A leucine on a strand of the target, an 8-oxo-dGTP diphosphatase from Spirochaetales, lay against both the second and third helices of an 85-residue starting minibinder. Other nonpolar side chains surrounded it, and nearby loops added aromatic and basic residues to the site. All structures and changes in binding described here were predicted by computation, and none was observed experimentally.

Target sequence: MVDKIQMIGTAFLPIDKSNKKILVSKRSMNKKYFPGYWEVIGGNLEFGEDFTDCVIREVKEEINCNIKNLTHLHSRTMYLNDLMYITVAYYGEILEEPVFNKNEISEIKWITENEIDDFEFCPGDVELLKIGFKSIK

Starting binder sequence: SSAAVKEASKKLRKFLSNHDPKTMTLEDFNEFADLISEFAYAIVDAKEDDDDDDDDDDEFDEDDLDEFAFYVGRAYEIQQRLKQQ

The predicted pose of the binder on its target:
């Protein structure tokens, strides 16, 4: 079958509910594409993983944290001709101080909703952040 | 296969150098979507190629998947903007 392609990724928003903040990360300045853009944690679903397995793996790889209260936030599907791109987004609490992987991340920051516009985000991530802030009110 | 992934990537970079995402028209967006689909097909074809016996195979790498995901996100934002018009 050549006509249809489905691709699936996950996103994760670490929350600090008491201070109403979400953790965001800046792409490493050494990245080949789009260095210095801000983004949420995420990645492609690998064969054999559930969505939550993917989130747990990506969070461990990028910021070396375990997660508590992992909760579905939002799912969206983009249709581009014969392509379906599905994003399944979660939020939760990280259990350790993040130690980011400098090959992937150059900076991390806990931000408030009012600070979203202070940053240049990868496409699509502002929508997820706005939904995330609504969910932690 | 790997060459197709790199060529699709090149076409997309050239397209975006000539088209501003903030002002892209529906007609230009349809072309952008076609190019992204071409990239997606190239990735799928590269994974199905029986010539991936090399452990150091450079058919495509994580940077190509990164680039693909970024373009999908760009298309999503443009699509949302065009729906509001």
């Amino acid at each position: 079958m050549v006509d249809k392609i489905q691709m699936i990724g996950t996103a994760f928003l670490p929350i600090d509910k008491s201070n109403k903040k979400i953790l965001v990360s800046k792409r490493s300045m050494n990245k080949k594409y789009f260095p210095g853009y801000w983004e949420v944690i995420g990645g492609n679903l690998e064969f054999g993983e559930d969505f939550t397995d993917c989130v747990i793996r990506e969070v461990k790889e990028e910021i070396n944290c375990n997660i508590k209260n992992l909760t579905h936030l939002h799912s969206r599907t983009m249709y581009l001709n014969d392509l379906m791109y599905i994003t399944v987004a979660y939020y939760g609490e990280i259990l350790e101080e993040p130690v980011f992987n400098k090959n992937e991340i150059s900076e991390i920051k806990w931000i408030t909703e009012n600070e979203i516009d202070d940053f240049e985000f990868c496409p699509g991530d502002v929508e997820l952040l706005k939904i995330g802030f609504k969910s932690i009110k | 296969s790997s060459a197709a992934v790199k060529e699709a990537s090149k076409k997309l970079r050239k397209f975006l150098s000539n088209h501003d995402p903030k002002t892209m028209t529906l007609e230009d967006f349809n072309e952008f979507a076609d190019l992204i689909s071409e990239f997606a097909y190239a990735i799928v074809d590269a994974k199905e190629d029986d010539d991936d016996d090399d452990d150091d195979d450079d058919e495509f790498d994580e940077d190509d998947l990164d680039e693909f995901a970024f373009y999908v996100g760009r298309a999503y934002e443009i699509q949302q903007r065009l729906k509001q018009q």

Each candidate was made from, and compared with, the best design up to that point, called the reference.

F70M/A75M/Y76Q ranked far lower than the starting design. Originally, binder Phe70 lay against target Phe34, Tyr37, Cys122 and Pro123, binder Ala75 against target Met78 and Leu80, and binder Tyr76 hydrogen-bonded to target Glu127. The candidate could not be placed reliably on the target. Removing two aromatic rings and enlarging a small side chain could each have contributed.

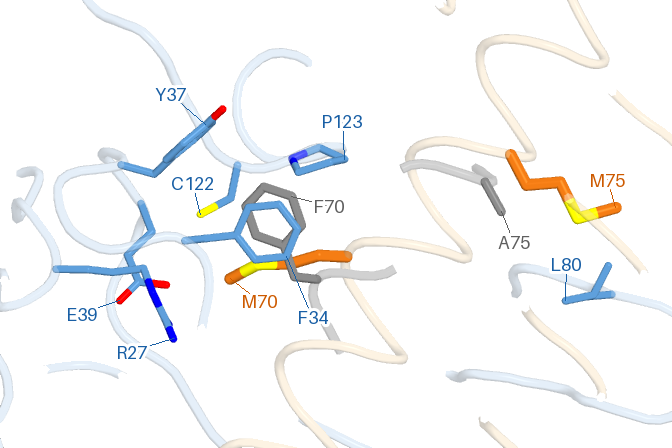
F70M and A75M near target Phe34, Tyr37, Leu80 and Pro123, with old side chains in gray, new ones in orange and target residues in blue. In every panel, a dashed line is a polar contact in that particular model; only those that persist from model to model count as bonds in the text.

D34A, in helix 2, was predicted to be helpful and became the reference. The aspartate had hydrogen-bonded to target Asn81, which the alanine only grazed. Binder Ser37 also moved its hydrogen bond from the backbone of target Leu80 to that of Asp82. Shedding a negative charge near this acidic loop may have outweighed the lost bond.

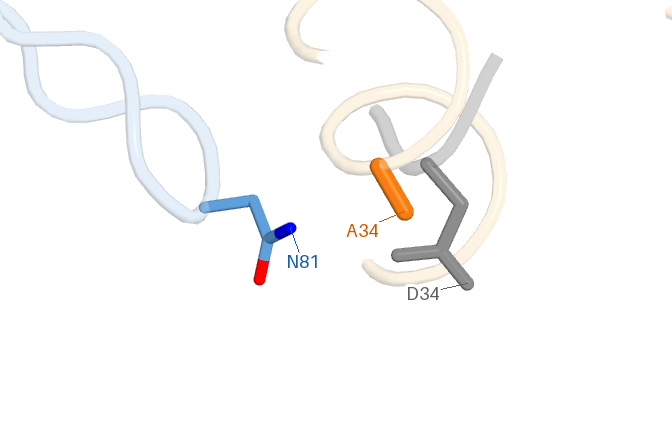
D34A beside target Asn81.

D66A ranked lower and was dropped. In helix 3, the aspartate had formed salt bridges with target Arg27 and Lys31, whereas alanine made only marginal contact with Arg27. This basic patch apparently favored an acidic partner.

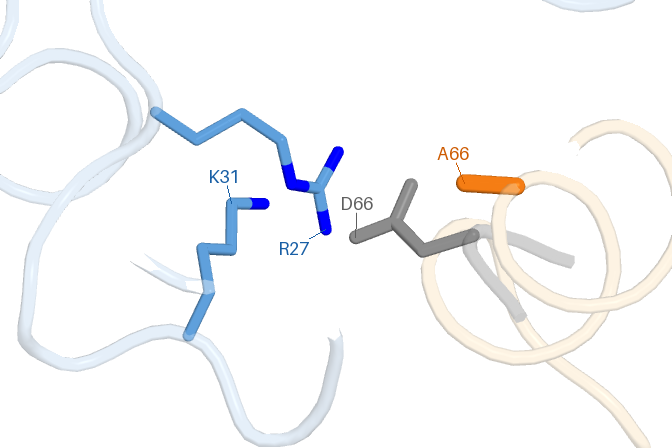
D66A with target Arg27 and Lys31.

The candidate R13L/I36V/E62Q also ranked below the reference. Binder position 13 remained at the fringe of target Tyr33, and Val36 still met target Leu80, though with one carbon fewer. Gln62 removed a like-charge pairing with target Glu104, but binder Asp66 now approached that residue. Thinner packing or relocated repulsion might account for the result.

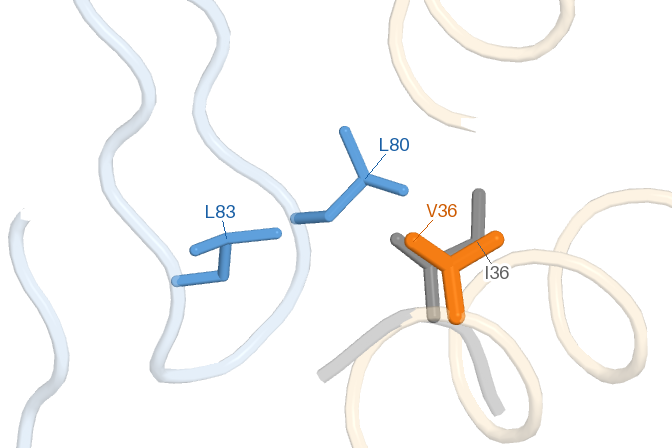
I36V with target Leu80 and Leu83.

A40E/E62N/D63Q was predicted to be very harmful. In the reference, binder Ala40 rested on target Leu83, binder Glu62 lay near target Glu104, and binder Asp63 touched target Lys32 and Tyr33. No dependable arrangement of the new complex emerged. Forcing a carboxylate against a leucine was a plausible cause, although that edit was not tested alone.

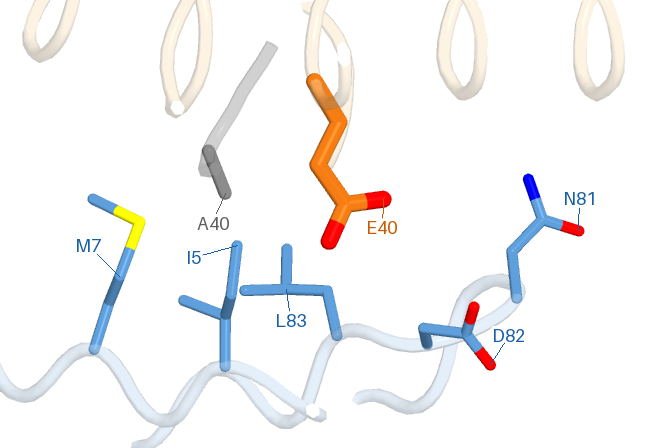
A40E among target Ile5, Met7, Asp82 and Leu83.

With A33M alone, the design ranked far lower. Methionine touched target Leu80 as alanine had, but the binder shifted: its Ile36 moved from target Leu80 to Leu83, and its Ala40 lost Leu83. The long side chain probably did not fit without displacing helix 2.

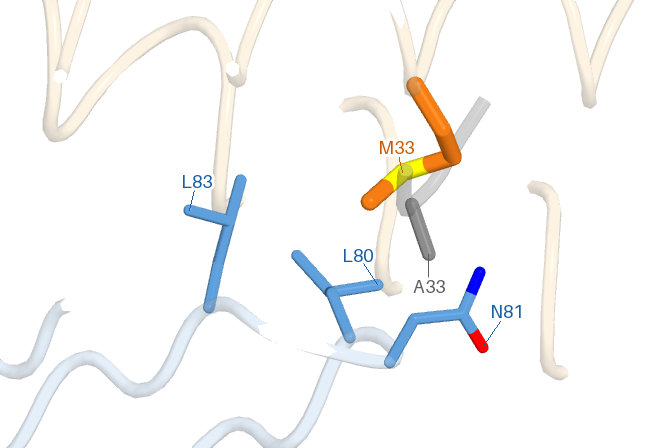
A33M with target Leu80, Asn81 and Leu83.

A34S/R74A/A75T was predicted to be harmful. Binder Ser34 had no consistent partner, losing even the faint touch on target Asn81, while binder Ala74 kept the arginine's contact with target Pro123. Binder Thr75 retained target Leu80 but lost Met78. A branched, polar residue may have suited that nonpolar surface poorly, but the edits could not be separated.

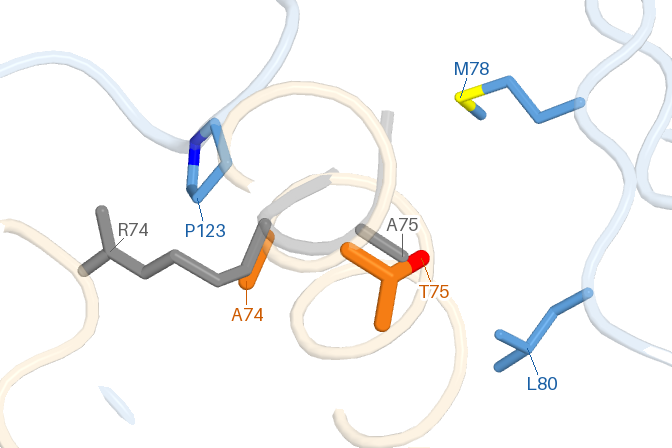
A75T and R74A with target Met78, Leu80 and Pro123.

F68L/F70L/E77D ranked lower, leaving the D34A design as the reference. Binder Leu68 kept target Met7 but lost Leu83 and Tyr85. Binder Leu70 kept target Phe34 and exchanged Tyr37 and Pro123 for Cys122, and binder Asp77 lost the glutamate's hydrogen bond to the backbone of target Gly124. The binder also shifted, perhaps because three side chains on helix 3 had shrunk together.

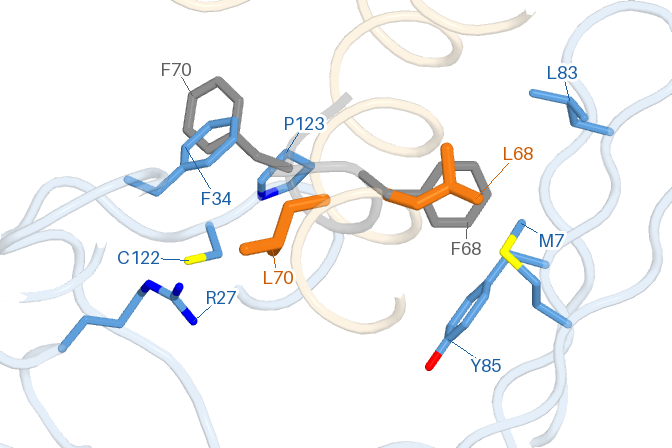
F70L and F68L with target Met7, Phe34, Leu83, Tyr85 and Cys122.

Y41H/F70L/Y76F ranked higher, and all three edits were carried forward. Where binder Tyr41 had touched target Met1 and Ile5, histidine kept Ile5 and hydrogen-bonded to the backbone of target Asp3. Binder Leu70 settled against target Tyr33, Phe34 and Cys122. Binder Phe76 still contacted target Arg76, Met78 and Glu127, without the tyrosine's hydrogen bond. The new backbone bond may have contributed, but no edit could be credited individually.

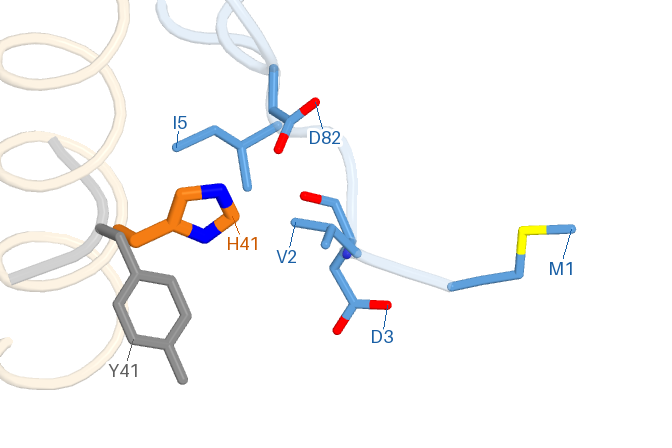
Y41H with target Met1, Val2, Asp3, Ile5 and Asp82.

On its own, E77D was predicted to be harmful. The binder's glutamate had contacted target Pro123 and Gly124 and hydrogen-bonded to the Gly124 backbone, while aspartate retained only Pro123. Because the charge was unchanged, the shorter reach was the likely cause.

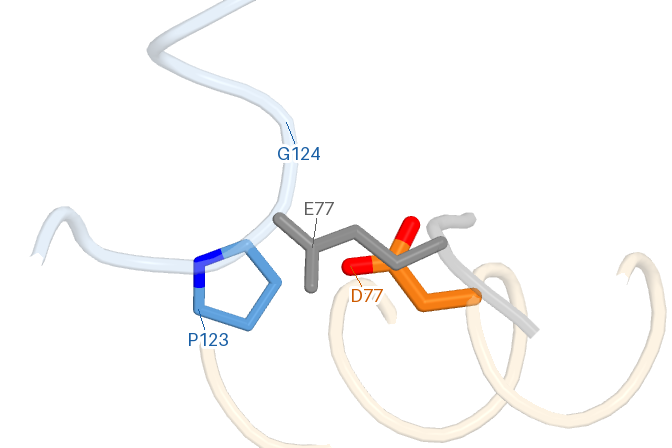
E77D beside target Pro123 and Gly124.

D66T/A75F/E77D ranked far below the reference. Binder Thr66 could not maintain the salt bridge to target Arg27, and binder Asp77 scarcely reached target Pro123 and Gly124. Binder Phe75 met target Leu80, as the much smaller alanine had. The two polar losses echoed earlier single edits and probably added up, with bulk at position 75 a possible further cost.

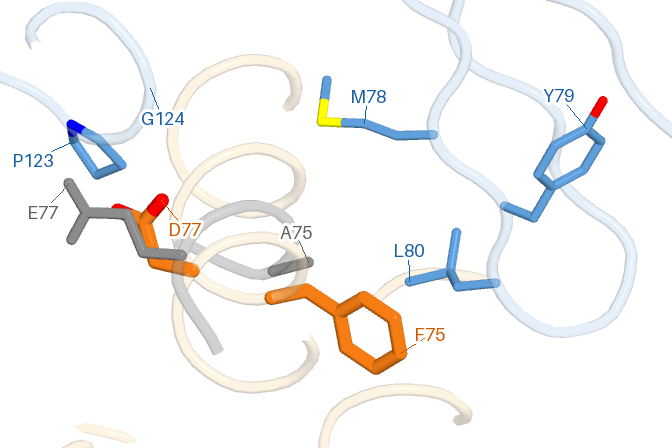
E77D and A75F with target Met78, Leu80, Pro123 and Gly124.

E7K left the ranking essentially unchanged and was not retained. Neither glutamate nor lysine at this helix 1 position made lasting contact with the target, which presumably made the charge reversal harmless.

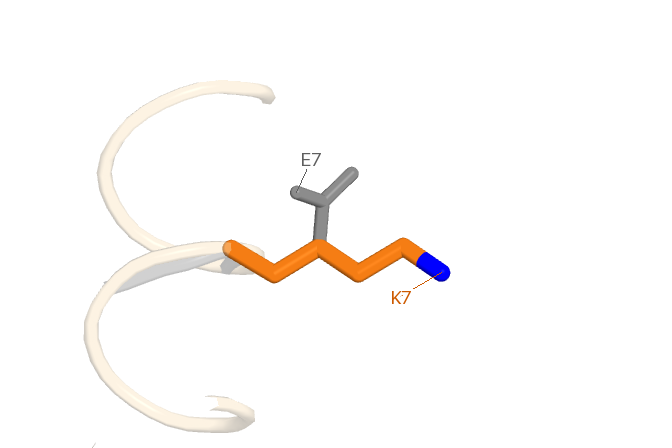
E7K, with no target residue close enough to be drawn.

The combination A33G/A69N/R74L was predicted to be helpful and became the reference. Binder Ala69 had lacked a regular partner, whereas asparagine hydrogen-bonded to target Asn44 and Tyr85. Binder Gly33 eased away from target Leu80, and binder Leu74 kept target Pro123 while giving up Phe34. Binder Phe29 and Leu65 gained contacts with target Leu80 and Asn44, respectively. The added amide, able to both donate and accept hydrogen bonds, offered a reasonable explanation, though its effect was not isolated.

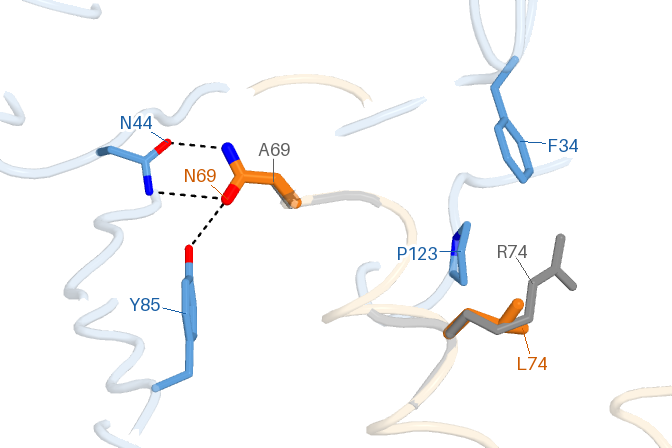
R74L and A69N with target Phe34, Asn44, Tyr85 and Pro123.

G33I/G73S/E77Q ranked much lower. Binder Ile33 pressed on target Leu80 and Asn81, while binder Phe29 lost the former and binder Ala34 and Ser37 lost the latter. Binder Ser73 made fuller contact with target Pro123 than glycine had, but binder Gln77 lacked the bond to target Gly124. Crowding at position 33 would agree with the A33M result, and the missing bond may have compounded it.

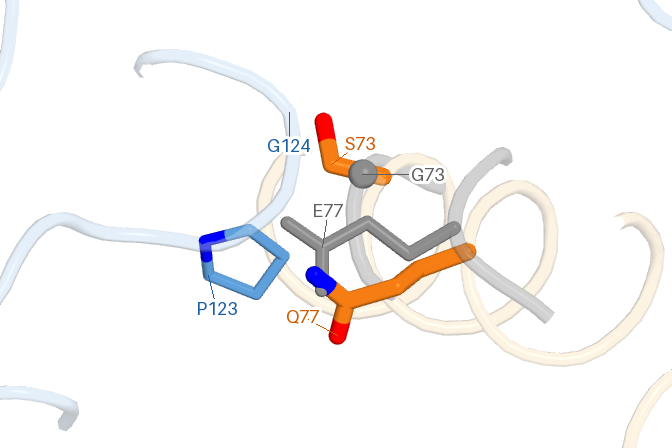
E77Q and G73S beside target Pro123 and Gly124.

D49A/E77D/Q79E was predicted to be harmless but no improvement, so the reference stood. Binder loop position 49 stayed out of steady contact, and binder Glu79 leaned on target Met78, which glutamine had only brushed. This time binder Asp77 kept the hydrogen bond to target Gly124, which may explain why shortening was tolerated.

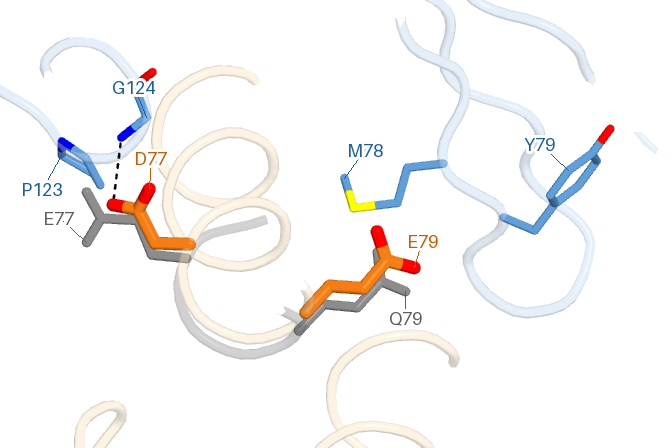
E77D and Q79E with target Met78, Tyr79, Pro123 and Gly124.

F68L/F76W/E77D ranked about level with the reference and was not adopted. Binder Leu68 lost target Leu83 but held Met7 and Tyr85. Binder Trp76 preserved the phenylalanine's contacts and added a hydrogen bond to target Glu127, and binder Asp77 again bonded to target Gly124. Small gains and losses may have cancelled.

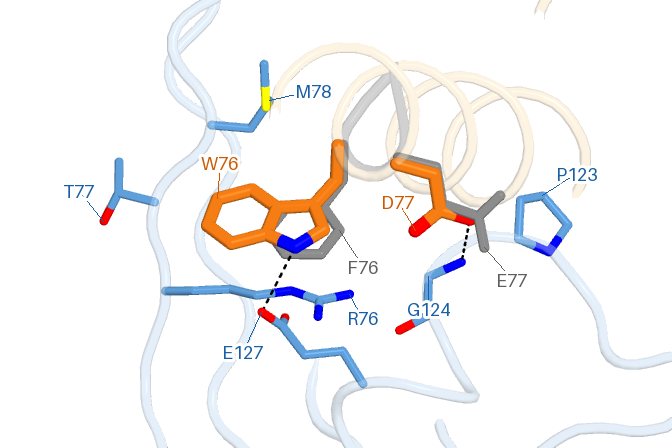
F76W and E77D with target Arg76, Met78, Gly124 and Glu127.

The best design overall carried A33G/D34A/Y41H/A69N/F70L/R74L/Y76F. It ranked far higher than the starting design, and its interface was predicted with confidence.

Final binder sequence: SSAAVKEASKKLRKFLSNHDPKTMTLEDFNEFGALISEFAHAIVDAKEDDDDDDDDDDEFDEDDLDEFNLYVGLAFEIQQRLKQQ

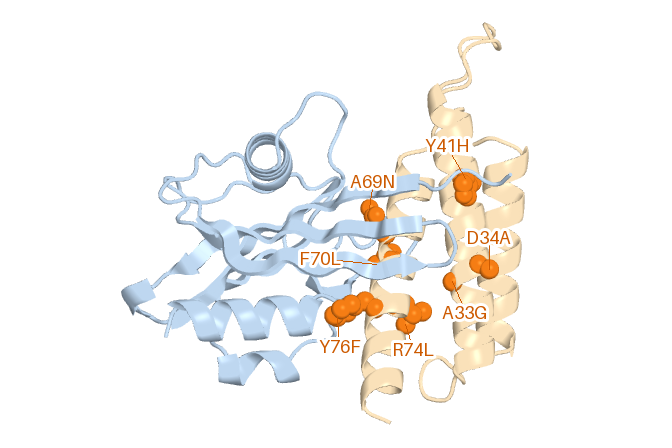
The whole final complex, with the target in pale blue, the binder in pale orange and side chains that differ from the start as orange spheres.

Taken together, the predictions favored close nonpolar packing on the target's Met7, Met78, Leu80, Leu83 and Tyr85, supplied by binder Phe29, Ile36, Ala40, Phe68, Val72 and Ala75. Small residues suited this face of the binder: glycine or alanine at 33, alanine at 34 and, on evidence from combined edits only, alanine at 40 and 75. Binder leucines at 70 and 74 were compatible with the target loops bearing Phe34 and Pro123, and binder position 76 accommodated several aromatic rings.

Around that core, the predictions favored an aspartate at binder position 66 for target Arg27, and an acid at 77 that reached the backbone of target Gly124, which glutamate did more consistently than aspartate. Binder His41, bonded to the backbone of target Asp3, and binder Asn69, bonded to target Asn44 and Tyr85, both arrived in favorable combinations. The clearest things to avoid in the binder were bulk at 33, loss of the charge at 66 and loss of the backbone bond from 77, followed, less certainly, by a charged residue at 40 or a larger one at 75.